The target is a HicB family protein from Halomonas, or possibly one domain of it: MDIDFGGTVEGSDKVLTRFQMNEDTEEGLFQCIEIDVWVPDIDSLSERQRHTKQEALEMLRRAVTTLEQDLGE

The starting binder is an antibody Fv with heavy and light chains: VH: QVQLQQSGTELVMPGASVKMSCKASGYTFTKYDMHWVKQRPGQGLEWIGSIYPRYGFTSHNEKFKGKATLTVDESSSTAYMQLSSLTSEDSAVYFCSRNYKISRAMEYWGQGTSVTVSS VL: DIVLTQSPAILSVSPGERVSFSCRASQNIILFIHWYQQRTNESPRLIIKYSNSLLSGIPSRFSGSGSGTDFTLSINSVESEDIADYYCQQEFTRSLTFGGGTKLELK

Modelled complex:
Amino acid sequence: MDIDFGGTVEGSDKVLTRFQMNEDTEEGLFQCIEIDVWVPDIDSLSERQRHTKQEALEMLRRAVTTLEQDLGE
Amino acid sequence: QVQLQQSGTELVMPGASVKMSCKASGYTFTKYDMHWVKQRPGQGLEWIGSIYPRYGFTSHNEKFKGKATLTVDESSSTAYMQLSSLTSEDSAVYFCSRNYKISRAMEYWGQGTSVTVSS
Amino acid sequence: DIVLTQSPAILSVSPGERVSFSCRASQNIILFIHWYQQRTNESPRLIIKYSNSLLSGIPSRFSGSGSGTDFTLSINSVESEDIADYYCQQEFTRSLTFGGGTKLELK
């Protein structure tokens, strides 16, 4: 998995970040998740990465809930 | 030291096809998209399409569907673009470029391949 | 496709002047815009990503701003080496597009 940091918006203390995870299926076909989230604009690289993983995880939890409801699971 | 080395100048006849190459070195070829960009003499940049080398997954500018075919050879770390049914409108410099990390900003660029379609 | 409109087509300035390049998107693209410099007979060079994130090795006189639809590249004191064409490019969609470019020239 990979994380990259983008830009900021005037009036915000957040920076846009991207989380990406790629995988191959058992058949060898490509699949990926790409999530853009806002994290605190702080100087610690390790803290920015930690916040990005947390925000991505929370968004993924919401996605799981949404999909389970839609599929009747 | 990422490097993108493109094939040499092409002088071709109208109606023909041309296939150019972009040899990559200094990075893991299959982990990054390769983009192709057109620039006619004295004009701006135009995105043609991109290819993800591991699977040959492509995206194209609609304008270039049917005109440009993008392929790769993983074993030689080389990307290819073939232009078909050439006209004078295809006379241009064609760049290959690799993205910045996981974004679609184009950080590394080849030197360009000049194509001239003769009258 | 997302259309990027760059204006003006040509900027003529004297060394030491501040200059600004405009790029307008046909829809909200948040911060998903990048800027390139291309000197005569050279390949393009990425200078700014995500509207305002300066790449390593780019002089601090370059800056970017904007979000949504209106974006600006600025050079706070133009030097002769800055004479080039400048392009914006969006990645809000996977169908990437460039602006038409702005030529920077010396008076």

The site lies mostly on strands, with the target's acidic D2, D4, D24, E34 and D36 alongside its basic R18, nonpolar L16, F30 and W38, and a G6–G7 stretch leading into a loop at T8 and V9. Antibody residues are numbered sequentially along each chain and marked heavy or light; unmarked residues are the target's. All structures are computed, and each mutation's effect is inferred from the predicted interface rather than measured.

What do heavy Y55S and light S53Q do to the starting design? They are predicted to leave binding essentially unchanged, so the start remains the best design so far. The serine gives up the tyrosine's hydrogen bond to target D24 but still touches F30. The longer glutamine reaches G7 and bonds to the G6 backbone, so loss and gain may cancel.

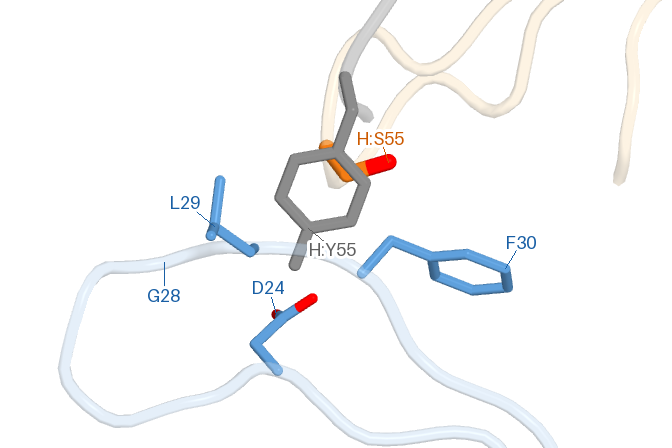
Heavy Y55S near target D24 and F30, with the old side chain gray, the new one orange and target residues blue. The close-ups each come from a single predicted structure, whose polar contacts are dashed; a bond that most other predictions lack is treated as absent in the text.

How does the start respond to heavy Y52D, light F32E and light R94Y? Together they are predicted to weaken binding greatly, and no reliable complex emerges. Heavy Y52 rested on target F30, light F32 on L16 and D36, and light R94 grazed E34. Replacing rings with carboxylates plausibly costs packing and invites repulsion from this acidic surface.

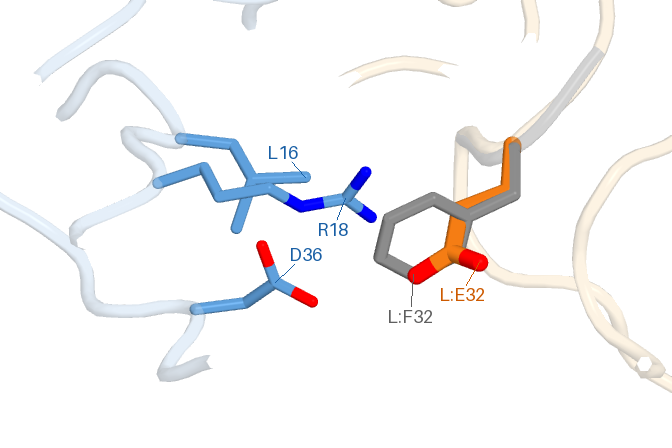
Light F32E, overlaid on the earlier pose, near target L16, R18 and D36.

What about heavy K101M with light F32T? The pair is predicted to weaken binding, leaving the placement uncertain. Methionine cannot reproduce the lysine's salt bridge to target D4, and threonine offers L16 less surface than phenylalanine does. Either could be responsible.

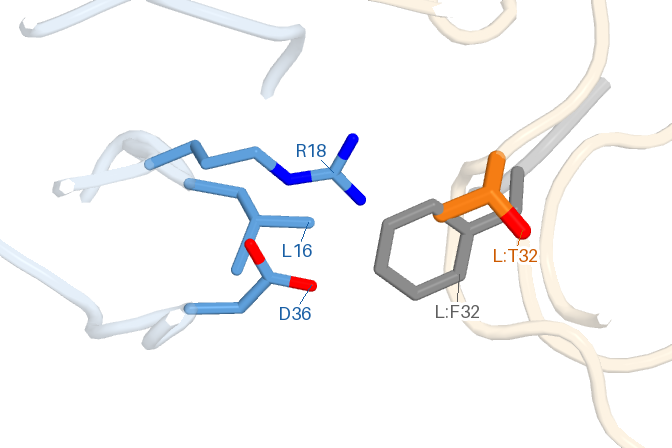
Light F32T beside target L16, R18 and D36.

What follows from heavy S103H, light L31I and light N52S? This design is predicted to strengthen binding and becomes the best design so far. Where heavy S103 only brushed the target, histidine packs against D4 and R18 and hydrogen-bonds to D4 and the F5 backbone. Light I31 keeps most of leucine's contacts, while light S52 loses a bond to the T8 backbone. Nearby, light K49 shifts its backbone bond from F5 to G6, and light Y50 reaches L16. Histidine looks the likeliest contributor, though it is not isolated. All three mutations carry forward.

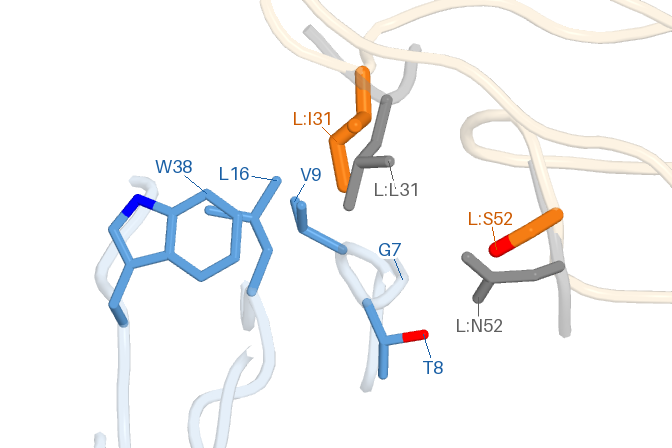
Light L31I and N52S with target G7, T8, V9, L16 and W38.

How does this new design fare with heavy I102N, heavy R104N and light S52F? Predicted binding weakens sharply, with no dependable pose. Heavy I102 lay across target D2, D4, R18 and Q20, and heavy R104 paired with E34. The asparagines remove nonpolar surface and a charge, while phenylalanine may crowd T8.

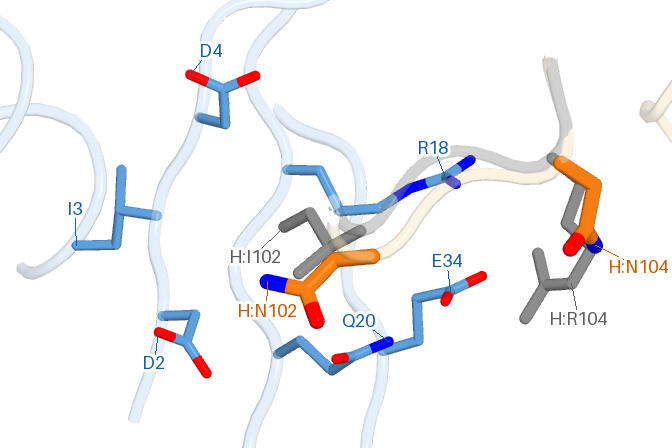
Heavy I102N and R104N, overlaid on the earlier pose, near target D4, R18, Q20 and E34.

And with heavy K101H, light F32R and light R94P? These are predicted to weaken binding severely, and the model cannot settle on a complex. Mostly neutral histidine is a poor substitute for lysine opposite target D4. Arginine at light 32 could pair with D36 but also nears R18, and proline may distort the loop by E34.

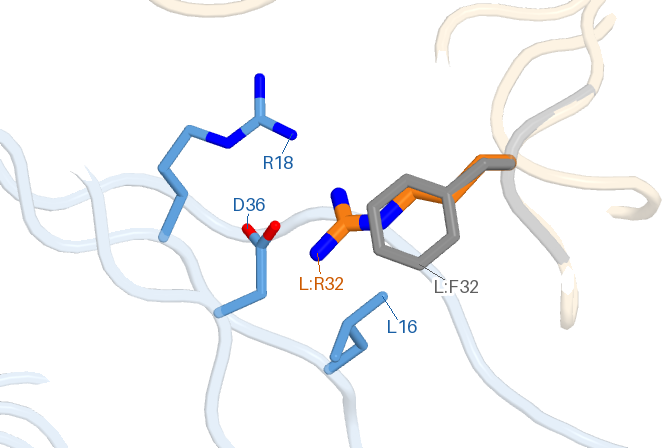
Light F32R, overlaid on the earlier pose, near target L16, R18 and D36.

What happens with heavy H103W and heavy R104Y? They are predicted to weaken binding. Tryptophan keeps a hydrogen bond to target D4 and spreads onto G6, L16 and T17, but loses the F5 backbone bond. Tyrosine gives up the E34 salt bridge. Light K49 also loses its bond to G6, and light Y50 its contact with L16. Broader packing apparently fails to repay these losses.

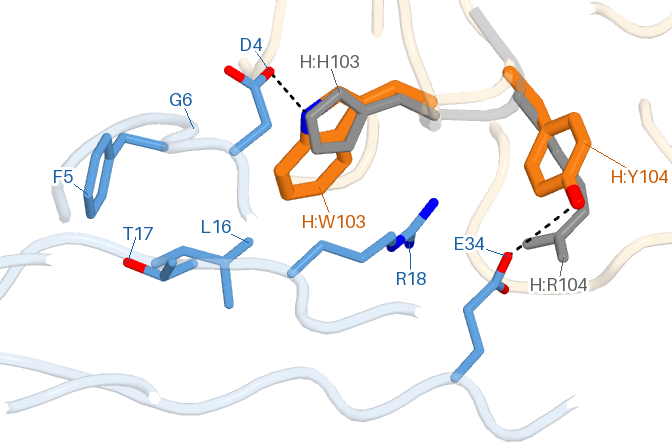
Heavy H103W and R104Y among target D4, F5, L16, R18 and E34.

What is the effect of heavy M34I, heavy H103T and light E91D? A large weakening is predicted, without a trustworthy pose. Threonine may be too short for histidine's bonds to target D4 and F5, and aspartate too short for glutamate's salt bridge to R18. Heavy M34 has no consistent target contact, so its part is unclear.

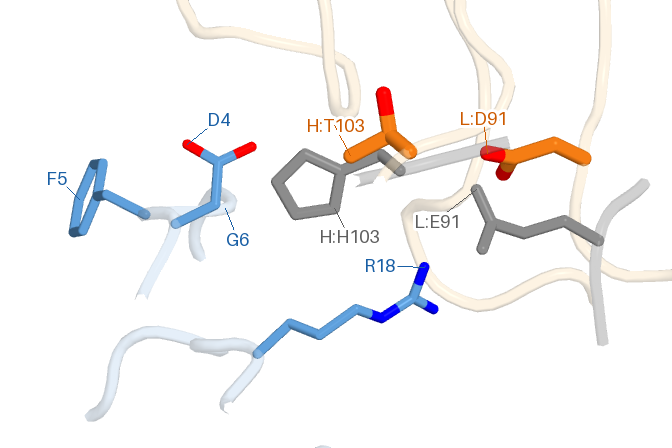
Heavy H103T and light E91D near target D4, F5 and R18.

Where do heavy Y55I, light Y50I and light S53A lead? They are predicted to weaken binding greatly, leaving the complex unresolved. Light Y50 covered target G6, G7 and L16 and hydrogen-bonded to R18; isoleucine has neither its flat face nor its hydroxyl. Heavy Y55's packing on D24 and G28 may also matter, whereas light S53 made only glancing contact.

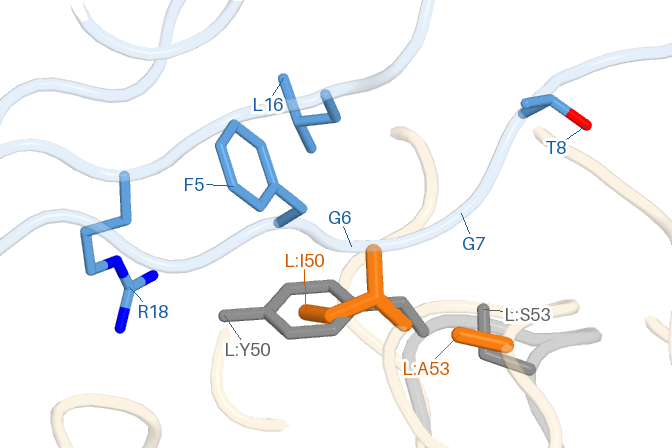
Light Y50I and S53A near target G6, G7, L16 and R18.

What comes of pairing heavy Y55S with light F32Y? The pair is predicted to strengthen binding, and both stay in the new best design so far. Light Y32 keeps the ring against target L16 and D36 and adds a hydrogen bond to D36. Heavy S55 touches F30 instead of D24 and G28. Since heavy Y55S appeared earlier without a gain, the hydroxyl is the likelier cause, although neither mutation is tested alone.

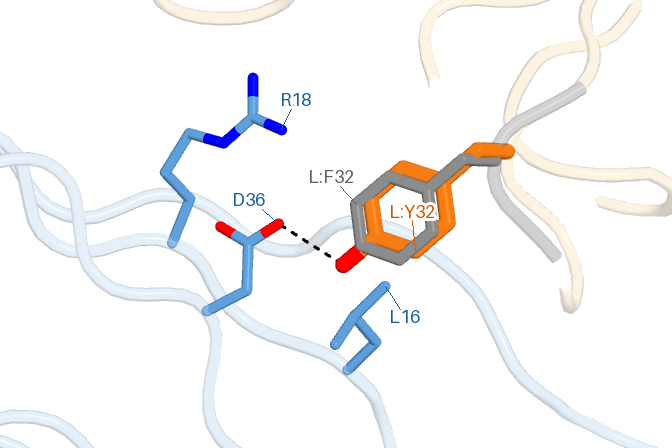
Light F32Y beside target L16, R18 and D36.

What do heavy I102F and heavy H103T make of that design? They are predicted to weaken binding drastically, and no pose is convincing. Phenylalanine may fit poorly where isoleucine lay along target D2 to D4 and bonded through its backbone to R18. Threonine again removes the histidine that bridged D4 and F5.

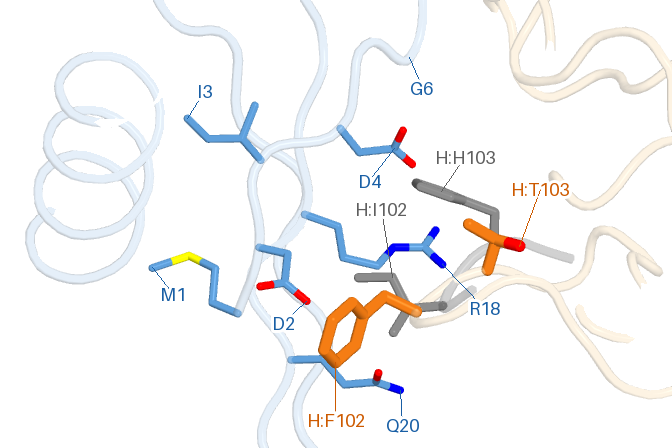
Heavy I102F and H103T near target D2, D4, R18 and Q20.

How about heavy R104Y with light Y50N? Predicted binding is far weaker, with no secure placement. The charge facing target E34 disappears, and asparagine is probably too small to cover G6, G7 and L16 while reaching R18.

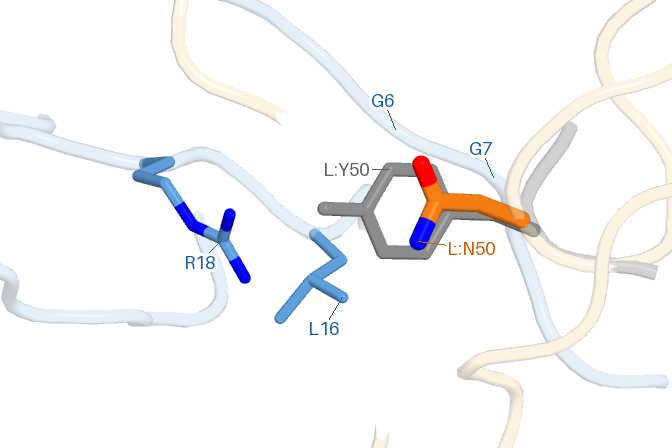
Light Y50N near target G6, G7, L16 and R18.

What results from heavy R54Y, heavy Y100D and light I31W? They are predicted to weaken binding heavily, and the pose becomes unreliable. The first removes a salt bridge to target D24, and the second puts an acid near D4. The third may overfill the space isoleucine occupied among V9, L16 and W38.

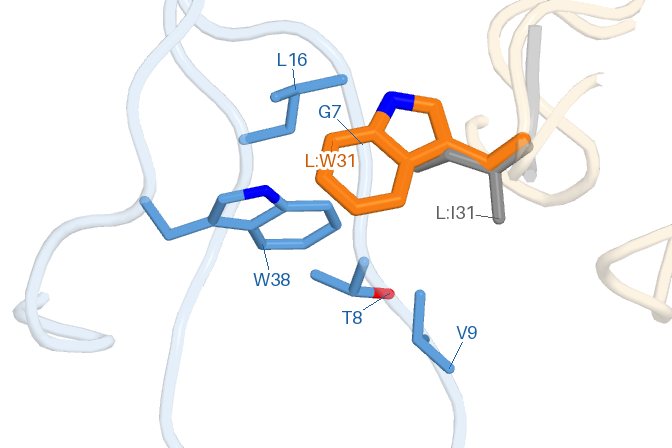
Light I31W, overlaid on the earlier pose, near target V9, L16 and W38.

How do heavy R104K and light Y50S compare with the best design so far? They are predicted to weaken binding greatly, with no clear complex. Lysine preserves the charge facing target E34, so suspicion falls on losing light Y50's ring and its bond to R18, though lysine's shorter reach could contribute.

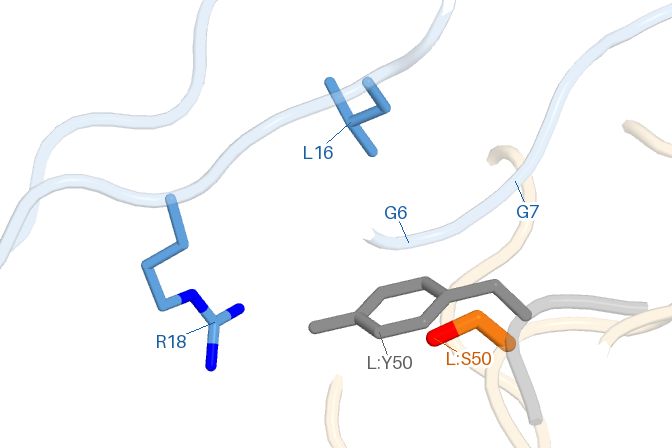
Light Y50S near target G6, G7, L16 and R18.

What changes with heavy Y52K and heavy F57H? This pair is predicted to strengthen binding and carries forward as the best design so far. Lysine still packs on target F30, while histidine lets go of it. These contacts do not explain the gain. Positive charge near D24 might help, which would fit the earlier result involving heavy Y52D, but no new salt bridge appears.

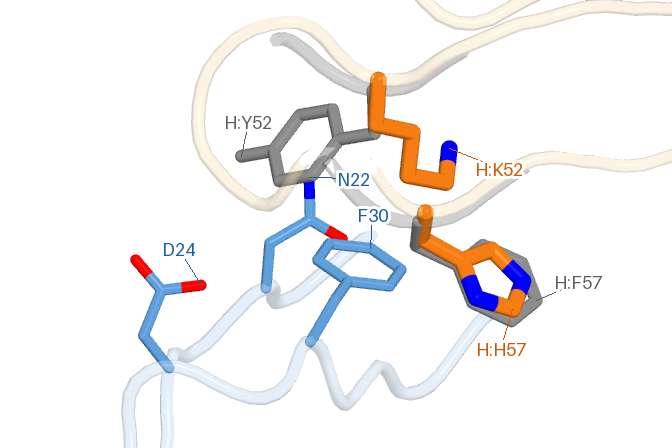
Heavy Y52K and F57H near target N22, D24 and F30.

What do heavy H103N and light E91Y do? They are predicted to weaken binding sharply, and the model finds no firm pose. Asparagine can hydrogen-bond but lacks histidine's ring against target D4 and R18, and tyrosine cannot replace the salt bridge to R18.

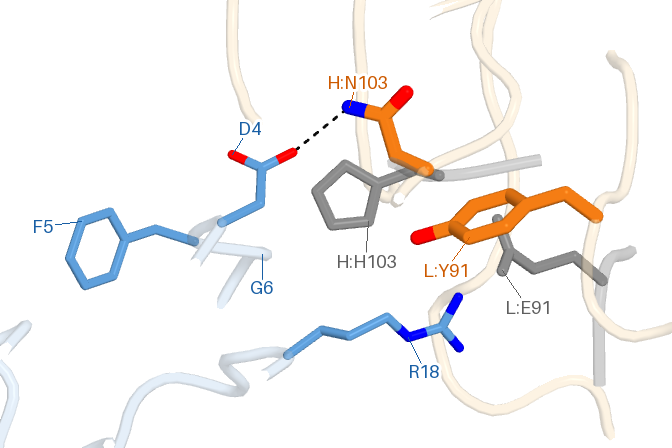
Heavy H103N and light E91Y near target D4, F5 and R18.

What happens with light Y32N and light Y50F? A large weakening of binding is predicted. Asparagine merely skims target L16 and D36, losing the D36 hydrogen bond. Phenylalanine keeps G6 but loses G7, L16 and the bond to R18. Light K49's backbone bonds and light I31's contact with V9 also go. Heavy H103 gains a bond to R18 and light S67 touches V9, apparently too little to compensate.

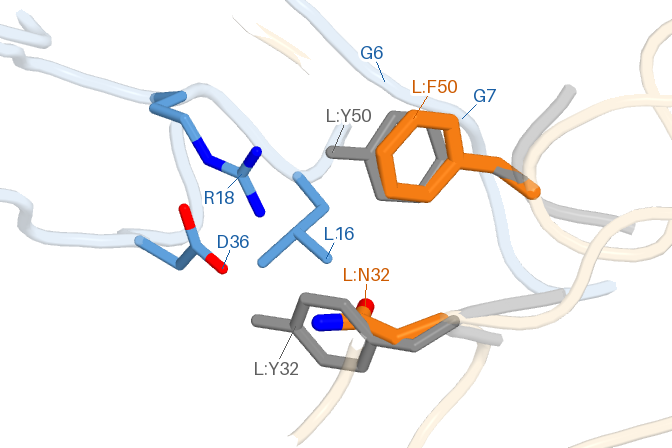
Light Y32N and Y50F near target G6, G7, L16, R18 and D36.

The best design overall carries heavy Y52K, Y55S, F57H and S103H with light L31I, F32Y and N52S. It is predicted to bind much more strongly than the start, and its modelled interface is moderately confident: VH: QVQLQQSGTELVMPGASVKMSCKASGYTFTKYDMHWVKQRPGQGLEWIGSIKPRSGHTSHNEKFKGKATLTVDESSSTAYMQLSSLTSEDSAVYFCSRNYKIHRAMEYWGQGTSVTVSS VL: DIVLTQSPAILSVSPGERVSFSCRASQNIIIYIHWYQQRTNESPRLIIKYSSSLLSGIPSRFSGSGSGTDFTLSINSVESEDIADYYCQQEFTRSLTFGGGTKLELK

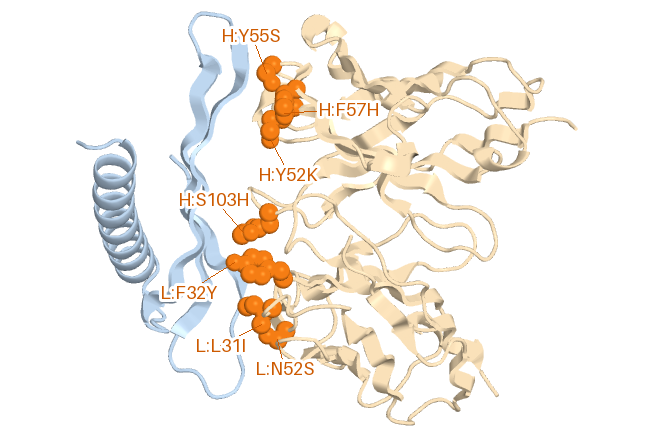
The final complex, with the target pale blue, the binder pale orange and mutated side chains as orange spheres.

Because mutations came in groups, the lessons for single positions are inferences. The predictions favor surrounding target R18 with isoleucine at heavy 102, histidine at heavy 103, glutamate at light 91 and tyrosine at light 50, whose ring also covers G6, G7 and L16. They favor a tyrosine at light 32 that packs on L16 and bonds to D36, and a medium aliphatic side chain at light 31 against V9 and W38. Positive charges suit the target's acids: heavy K101 at D4, heavy R54 at D24, and heavy R104 and light R94 at E34. Heavy 52, 55 and 57, around F30, appear more adaptable. The predictions disfavor placing acids beside the target's acids, removing salt bridges, shrinking the light-chain tyrosines, and putting bulkier rings at heavy 102, heavy 103 or light 31.